# Fitting a minibinder to cobalamin adenosyltransferase

The surface of cobalamin adenosyltransferase that this binder covers is built from helices and the loops beside them. Hydrophobic side chains run across it, with charged residues scattered among them.

Target sequence: MTELTYSFQQNTVTLDLAKKMLEKAEEKGKELGMKFAISIVDKAGNLKAFSAMDGAPVLALEIAQNKAFSAAAYNRATHEWYDRLKDDPPLMEGLVHTNRLVIFGGGYPIQLNGECIGGIGVSGGHYTHDMQVCEAALELLAETVKEA

Starting binder, 93 residues: GLRTYDDVFALLNRLSTRRLSRAEFDEFFFSSDRAQQAYIAMAAASQFADVAEEEDGPDSPLARRYRRFYRRQERRFIRILLASFEEWLRARQ

Folding the sequences together gives this model.
Amino acid sequence: MTELTYSFQQNTVTLDLAKKMLEKAEEKGKELGMKFAISIVDKAGNLKAFSAMDGAPVLALEIAQNKAFSAAAYNRATHEWYDRLKDDPPLMEGLVHTNRLVIFGGGYPIQLNGECIGGIGVSGGHYTHDMQVCEAALELLAETVKEA
Amino acid sequence: GLRTYDDVFALLNRLSTRRLSRAEFDEFFFSSDRAQQAYIAMAAASQFADVAEEEDGPDSPLARRYRRFYRRQERRFIRILLASFEEWLRARQ
């Protein structure tokens, strides 16, 4: 007996968690002496929360959002594209022109108990610093894994 | 090289016949989707070249391939940046 399913449930990041992640990222930015834009998107890739530290480059605002979107949409950290594309340079060289897709570091999926619930993106420095800021925010999830 | 937004601001001021404030540069750059997209492609190419060089060595075939690609994207970005800036200036006359 086969029935048509009309809908399904998905978990997504709460505003409460998103705001705490922004605070952690901002703290890390201050430790680095740098100014960042920080974006949190929900499971569907829609903007959930955003912070631009005073002095963040104007370009960083859109890039941070695209990094968060890319990471959530593909459930893949944006720096991990290197390992998937390095041996297919023509594909890599074509993908850098894809709208909204970011294939360089500074975007991470937000994962809880193996499930992607959103994405975080950070821009404002060199991509390695952007990654450090993301990682600082993501430590909150490692600290809270057993609460659910 | 052009690794940060401040590097781009400095470059445009060096190549332009008129000096820009940061506010003018911000307004210009935010208005140009072409310049923003070209910058993003250059940033991706830069990371791939950096990682290939670090993992395989600066003279490896992969590092050389991505370094060449990065230099193409850098030249493309500069060309788009300057053309977009000239269009922006004319629109403000």

All structures and binding outcomes here are computed predictions, and none comes from an assay.

The binder's first two helices meet target P57, V58 and L59. Helix 3 runs from target L59 past F104 and I103 to Y82, and helix 4 lies along the target from L85 to V96. Each design mutates the best binder so far, called the parent.

## Along target E93 and its neighbours

Mutating R to E at position 65 leaves a weaker predicted binder. In the parent, this helix 4 arginine rests on target P89 and forms a salt bridge with target E93. With glutamate, the binder cannot be placed reliably, so there are no new contacts to read. Repulsion between the acids is a plausible cause, and R65 stays.

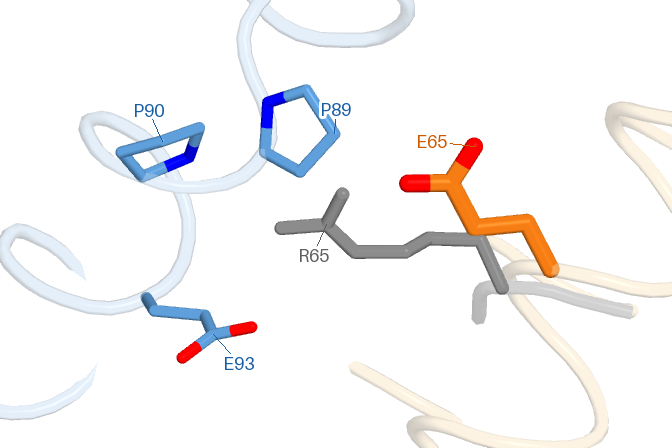
R to E at position 65, with the old side chain in gray, the new one in orange, and target P89, P90 and E93 in blue. The close-ups each come from a single predicted structure, whose polar contacts are dashed; a bond that most other predictions lack is treated as absent in the text.

The design with A to F at position 41 is expected to bind more weakly than the parent. The alanine, on helix 3, touches target V96, and the ring also reaches target E93. Meanwhile binder R65 loses its salt bridge, Y66 leaves target M92, and F69 leaves target V96. The added bulk probably wedges helix 4 away, and it is not kept.

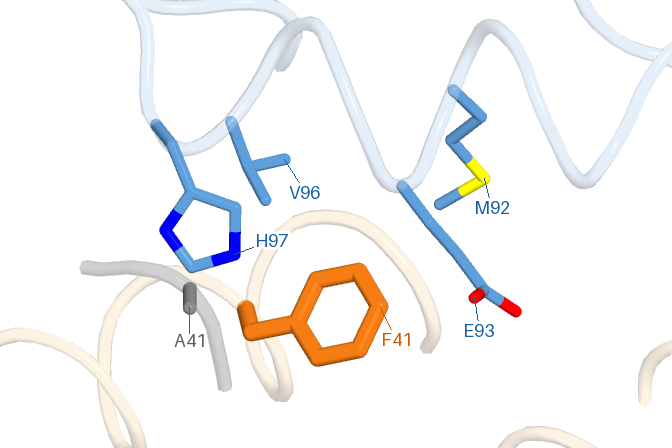
A to F at position 41, beside target M92, E93, V96 and H97.

With Y to L at position 66, the design roughly matches the parent in predicted binding. The tyrosine hydrogen-bonds to the backbone of target L85 and K86 and lies against target K86, P89 and M92. Leucine keeps only M92. Elsewhere, helix 4 gains contacts with target K86 and H97, while some with target P57 to L59 disappear. Gains may offset losses here. A tie does not replace the parent, so Y66 stays.

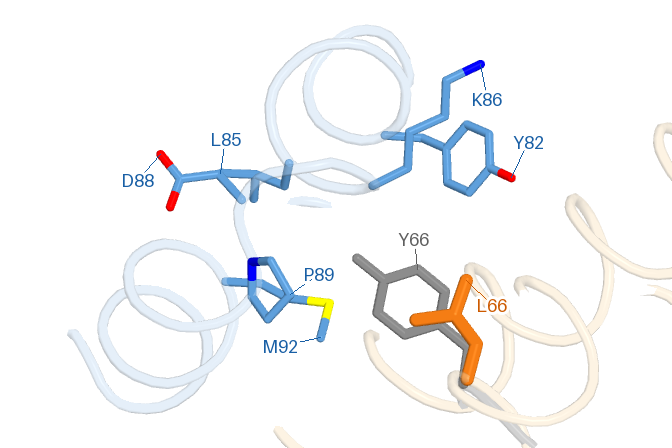
Y to L at position 66, with target L85, K86, P89 and M92.

After R to A at position 76, the target is predicted to be bound about as well as by the parent. This helix 4 arginine only grazes target H97, and alanine makes no lasting contact, so there seems to be little to lose.

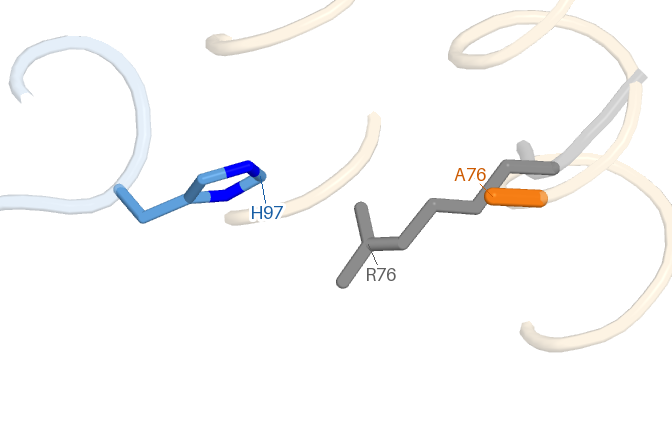
R to A at position 76, near target H97.

With A to L at position 43 and R to F at position 65, the modelled binder holds the target about as firmly. Leucine touches target F104, as alanine does. Phenylalanine keeps target P89 but gives up the E93 salt bridge, and binder Y66 and F69 slip off target P89 and V96, respectively. Unless leucine is compensating, the bridge is dispensable, which suggests that the trouble with glutamate at 65 is its negative charge. Neither mutation is kept.

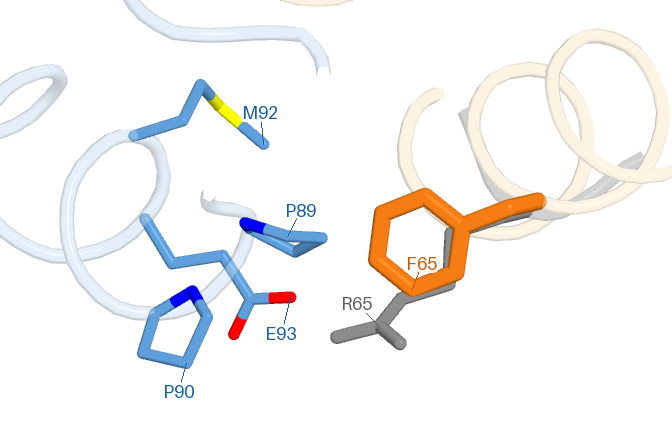
R to F at position 65, with target P89, P90, M92 and E93.

## Around target Y82, H97 and F104

Changing A to K at position 52 gives an equally good binder in the prediction. Lysine keeps the contact with target Y82, adds a backbone hydrogen bond to it, and pairs with target D87. Binder E55 also engages Y82, but binder R72 loses its salt bridge to target E93. The new polar contacts bring no clear net gain, perhaps because exposed groups are already well served by water.

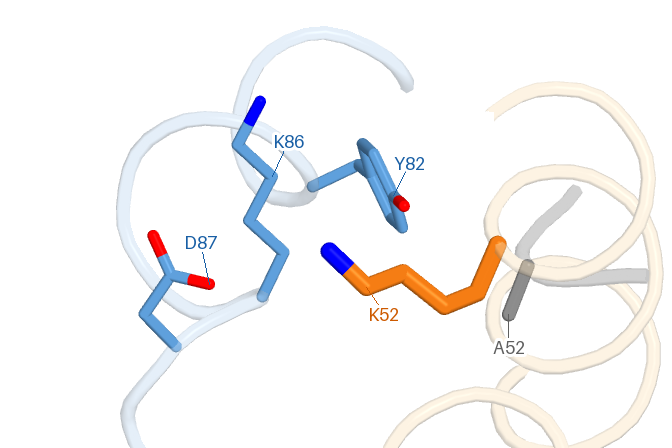
A to K at position 52, beside target Y82, K86 and D87.

The design with R to M at position 76 is expected to bind on par with the parent. Methionine brushes target H97 just as arginine does. With charged, small and hydrophobic side chains faring alike, this position looks peripheral.

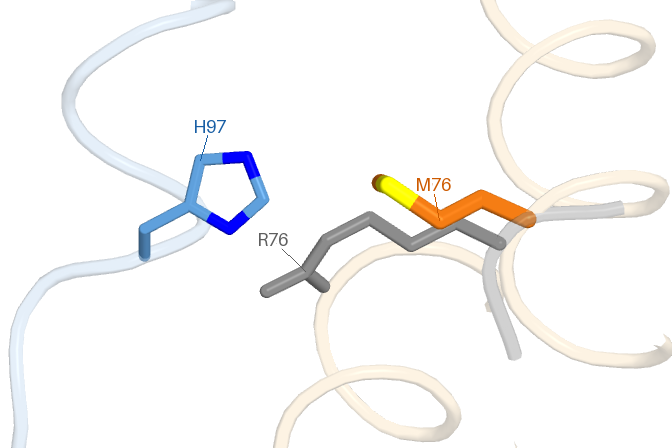
R to M at position 76, near target H97.

Combining A to Y at position 44 with F to N at position 69 falls far short of the parent in predicted binding. Binder A44 sits against target I103 and F104, while F69 covers target M92, E93 and V96. The mutant has no dependable bound structure. Tyrosine may overfill a tight space, and asparagine may strip away hydrophobic cover, but their effects cannot be separated.

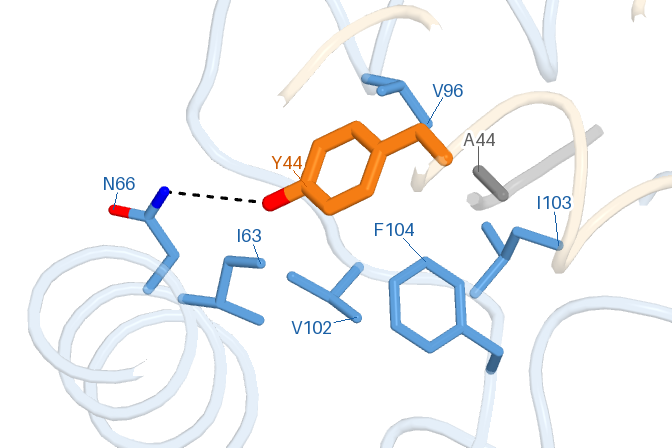
A to Y at position 44, among target I63, V96, I103 and F104.

After V to W at position 51 and A to I at position 52, the target is predicted to be bound less well. Both original residues touch target Y82. Tryptophan keeps that contact and reaches target K86, while isoleucine trades Y82 for K86. Farther off, binder Y5, D26 and Q36 lose contacts along target P57 to L59, so the bulkier pair may tilt the binder. The starting sequence is still the parent.

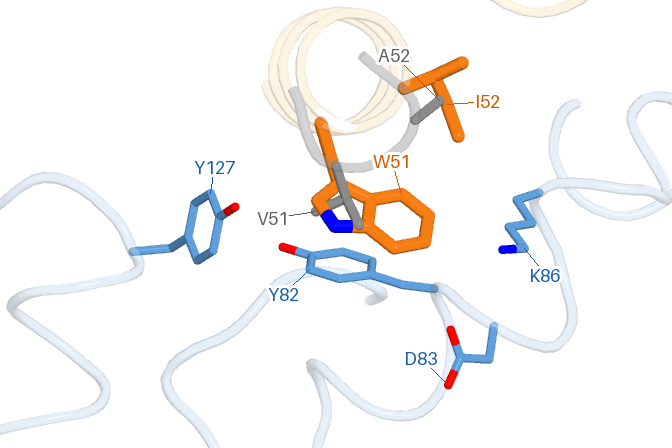
V to W at position 51 and A to I at position 52, with target Y82, D83, K86 and Y127.

With Q to R at position 36 and Q to F at position 47, the modelled binder holds the target more firmly. Both lie on helix 3. Arginine keeps the contact with target L59 and adds a salt bridge to target E62. Phenylalanine gives up a hydrogen bond to the backbone of target G105, but retains target F104 and Y127 and adds H79, Y82 and I103.

A ring plausibly suits this largely aromatic pocket better than an amide does, although either mutation could supply the gain. Both pass into the new parent.

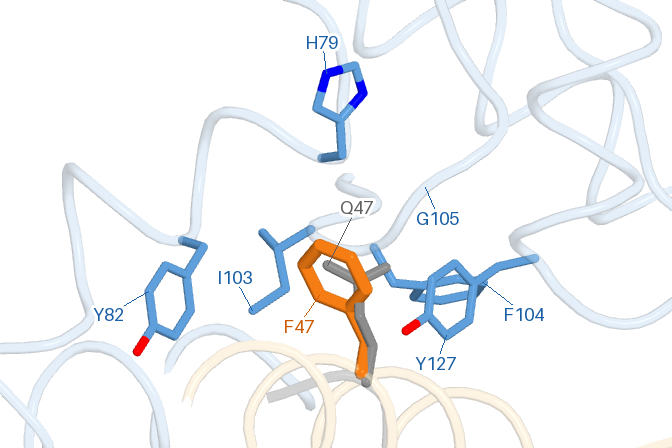
Q to F at position 47, among target H79, Y82, I103, F104 and Y127.

## From target K86 and D87 to I103

Mutating R to Y at position 22 and L to K at position 62 leaves predicted binding about the same. On helix 2, R22 only skims target P57, and tyrosine finds no stable partner. On helix 4, lysine preserves leucine's contact with target K86 and adds a salt bridge to target D87. As at position 52, reaching that acid brings no evident benefit, and the parent stands.

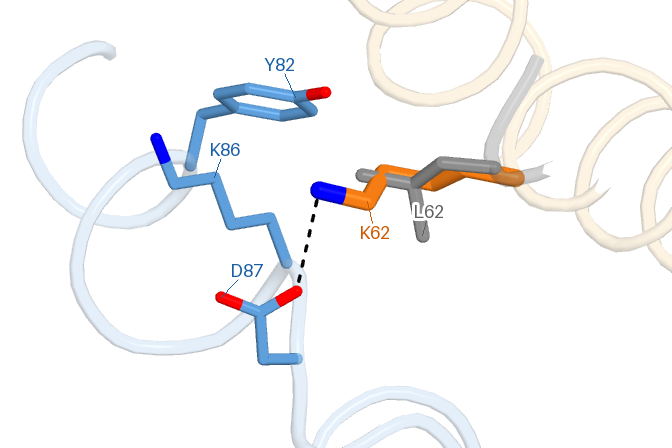
L to K at position 62, beside target Y82, K86 and D87.

The design with R to V at position 22 and A to I at position 44 is expected to bind more weakly. Valine loses only the faint touch on target P57. Isoleucine meets target V96, I103 and F104, all of which alanine already reaches in this parent. Extra bulk with no new partners points to crowding at 44, consistent with the earlier tyrosine design, though neither tests that position alone. The pair is dropped.

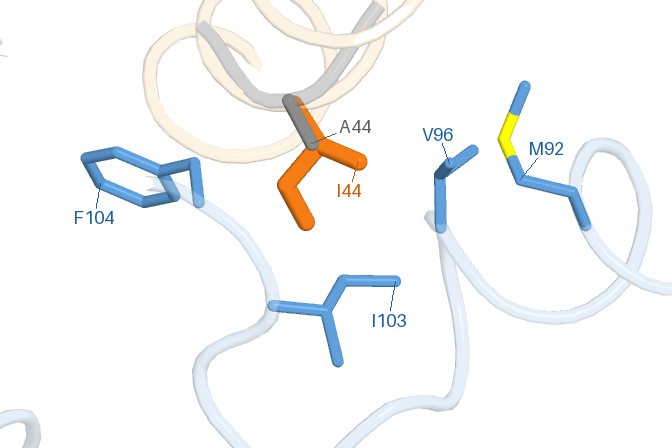
A to I at position 44, with target M92, V96, I103 and F104.

With L to W at position 62, the design underperforms the parent in predicted binding. Tryptophan still touches target K86 and now also meets target D87. These contacts do not explain the loss, although a large ring may be a poor match for so charged a patch. L62 stays.

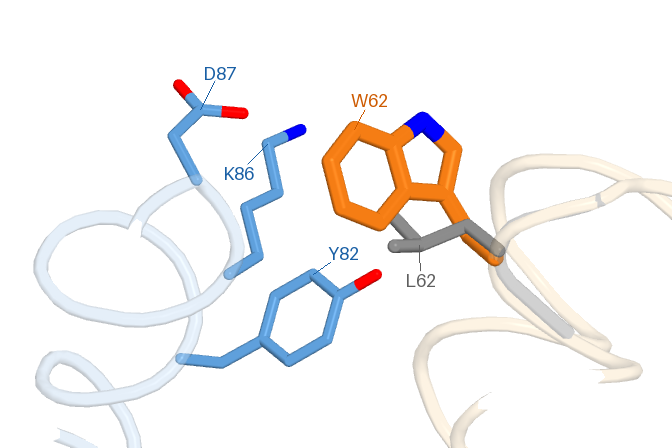
L to W at position 62, beside target Y82, K86 and D87.

After A to E at position 45 and F to Y at position 48, the target is predicted to be bound far less well. A45 scarcely reaches target M92, whereas glutamate puts a negative charge near target E93. Tyrosine keeps phenylalanine's contacts with target Y82, L85, M92 and I103 and adds a hydrogen bond to the I103 backbone. However, binder A41 and A44 lose target V96, and A44 also loses I103. Charge repulsion, a hydroxyl forced into a hydrophobic pocket, or both may displace helix 3. Neither mutation is kept.

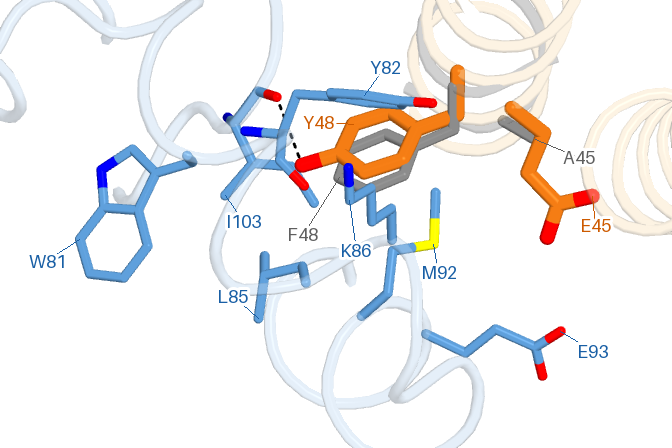
F to Y at position 48 and A to E at position 45, with target Y82, L85, M92, E93 and I103.

## The flanks at target L59, K86 and H126

With Y to Q at position 5 and Y to F at position 66, the modelled binder grips the target more firmly. On helix 1, glutamine keeps the contacts with target P57 and L59 and adds a hydrogen bond to the L59 backbone. Phenylalanine loses tyrosine's hydrogen bonds but, unlike the earlier leucine, stays against target K86 and P89 as well as M92, and it also touches target Y82. The hydroxyl at 66 thus seems unnecessary. The credit belongs to the pair, and this design becomes the parent.

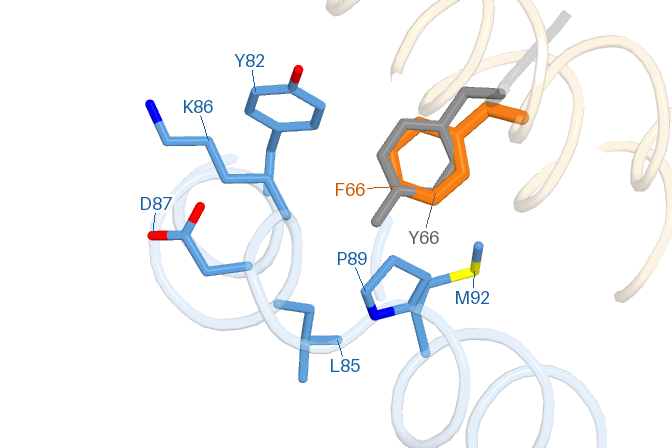
Y to F at position 66, with target Y82, K86, P89 and M92.

Changing F to L at position 29 makes a stronger predicted binder. This helix 2 phenylalanine touches target L59, while leucine touches both V58 and L59. A branched aliphatic side chain may nest against them better than a flat ring, despite being smaller. L29 is carried forward.

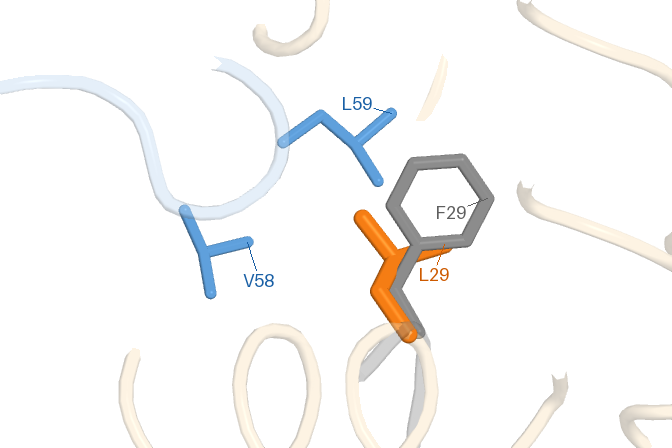
F to L at position 29, beside target V58 and L59.

The design with D to Y at position 56 is expected to bind more strongly than the parent. The aspartate, on helix 3, hardly reaches target Y82, whereas tyrosine hydrogen-bonds to target K86. Neighbouring binder E55 gains a hydrogen bond to Y82 and a salt bridge with K86, although binder F66 loses Y82 and R72 loses its bridge to target E93. Some of the benefit may therefore come from better positioning of E55. Y56 joins the parent.

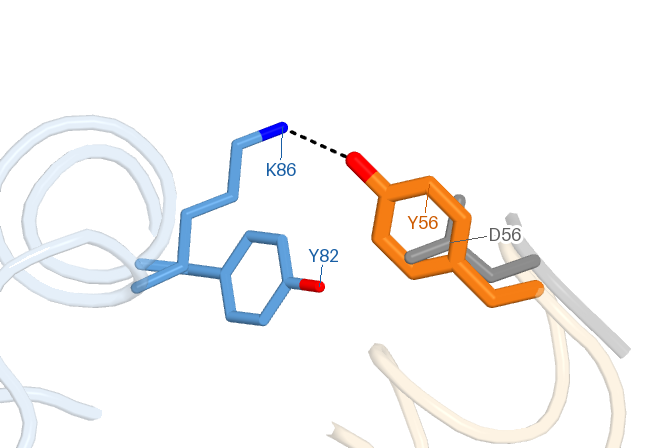
D to Y at position 56, with target Y82 and K86.

Pairing Q to R at position 37 with D to E at position 50 roughly matches the parent in predicted binding. Q37 hydrogen-bonds to target E62, while arginine merely brushes target N99. D50 has no consistent partner, while the longer glutamate reaches target H126 and hydrogen-bonds to it. The loss and gain may cancel, and the parent is retained.

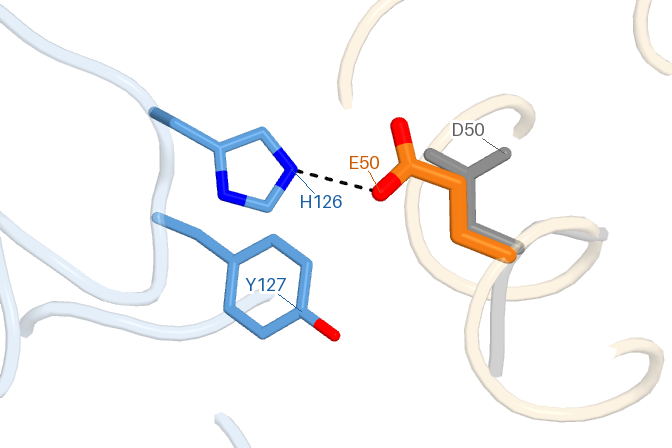
D to E at position 50, near target H126 and Y127.

## The whole interface

The best design carries Q5, L29, R36, F47, Y56 and F66. It is predicted to bind far better than the starting binder, and its interface is modelled with confidence.

Final sequence: GLRTQDDVFALLNRLSTRRLSRAEFDEFLFSSDRARQAYIAMAAASFFADVAEEEYGPDSPLARRFRRFYRRQERRFIRILLASFEEWLRARQ

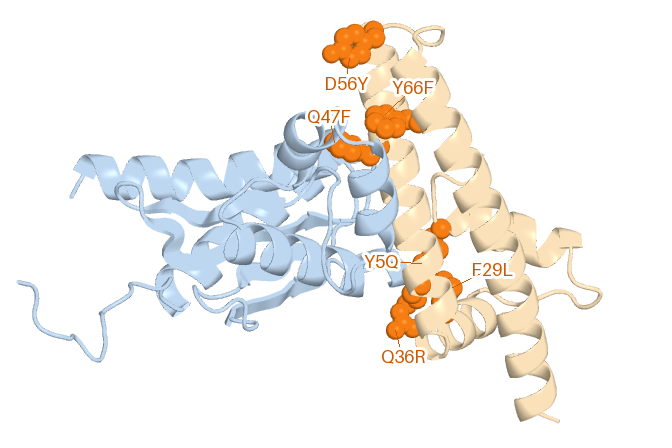
The final complex, with the target in pale blue, the binder in pale orange, and side chains that differ from the start as orange spheres.

The predictions favor a hydrophobic centre on binder helix 3, with F47 among target H79, Y82, I103, F104 and Y127, and F48 against target Y82, L85, M92 and I103. Beside these rings they favor alanine at 41 and probably at 44, where the helix passes close to the target. On helix 4, F66 and F69 cover target M92 and its neighbours, although leucine at 66 is tolerated in the starting binder.

On the flanks, the favored design places a leucine at 29 and a hydrogen-bonding glutamine at 5 against target L59, a positive charge at 36 beside target E62, and a tyrosine at 56 reaching target K86. Of the retained mutations, only those at 29 and 56 are tested alone.

The predictions argue against bulk at 41 and 62 and an acid at 65, near target E93. Less directly, paired mutations caution against larger residues at 44, a bulky pair at 51 and 52, an acid at 45, a hydroxyl at 48 and a small polar residue at 69. Varying position 76 or adding salt bridges to target D87 offers little predicted gain, so the priority is a close hydrophobic fit that leaves neighbouring contacts in place.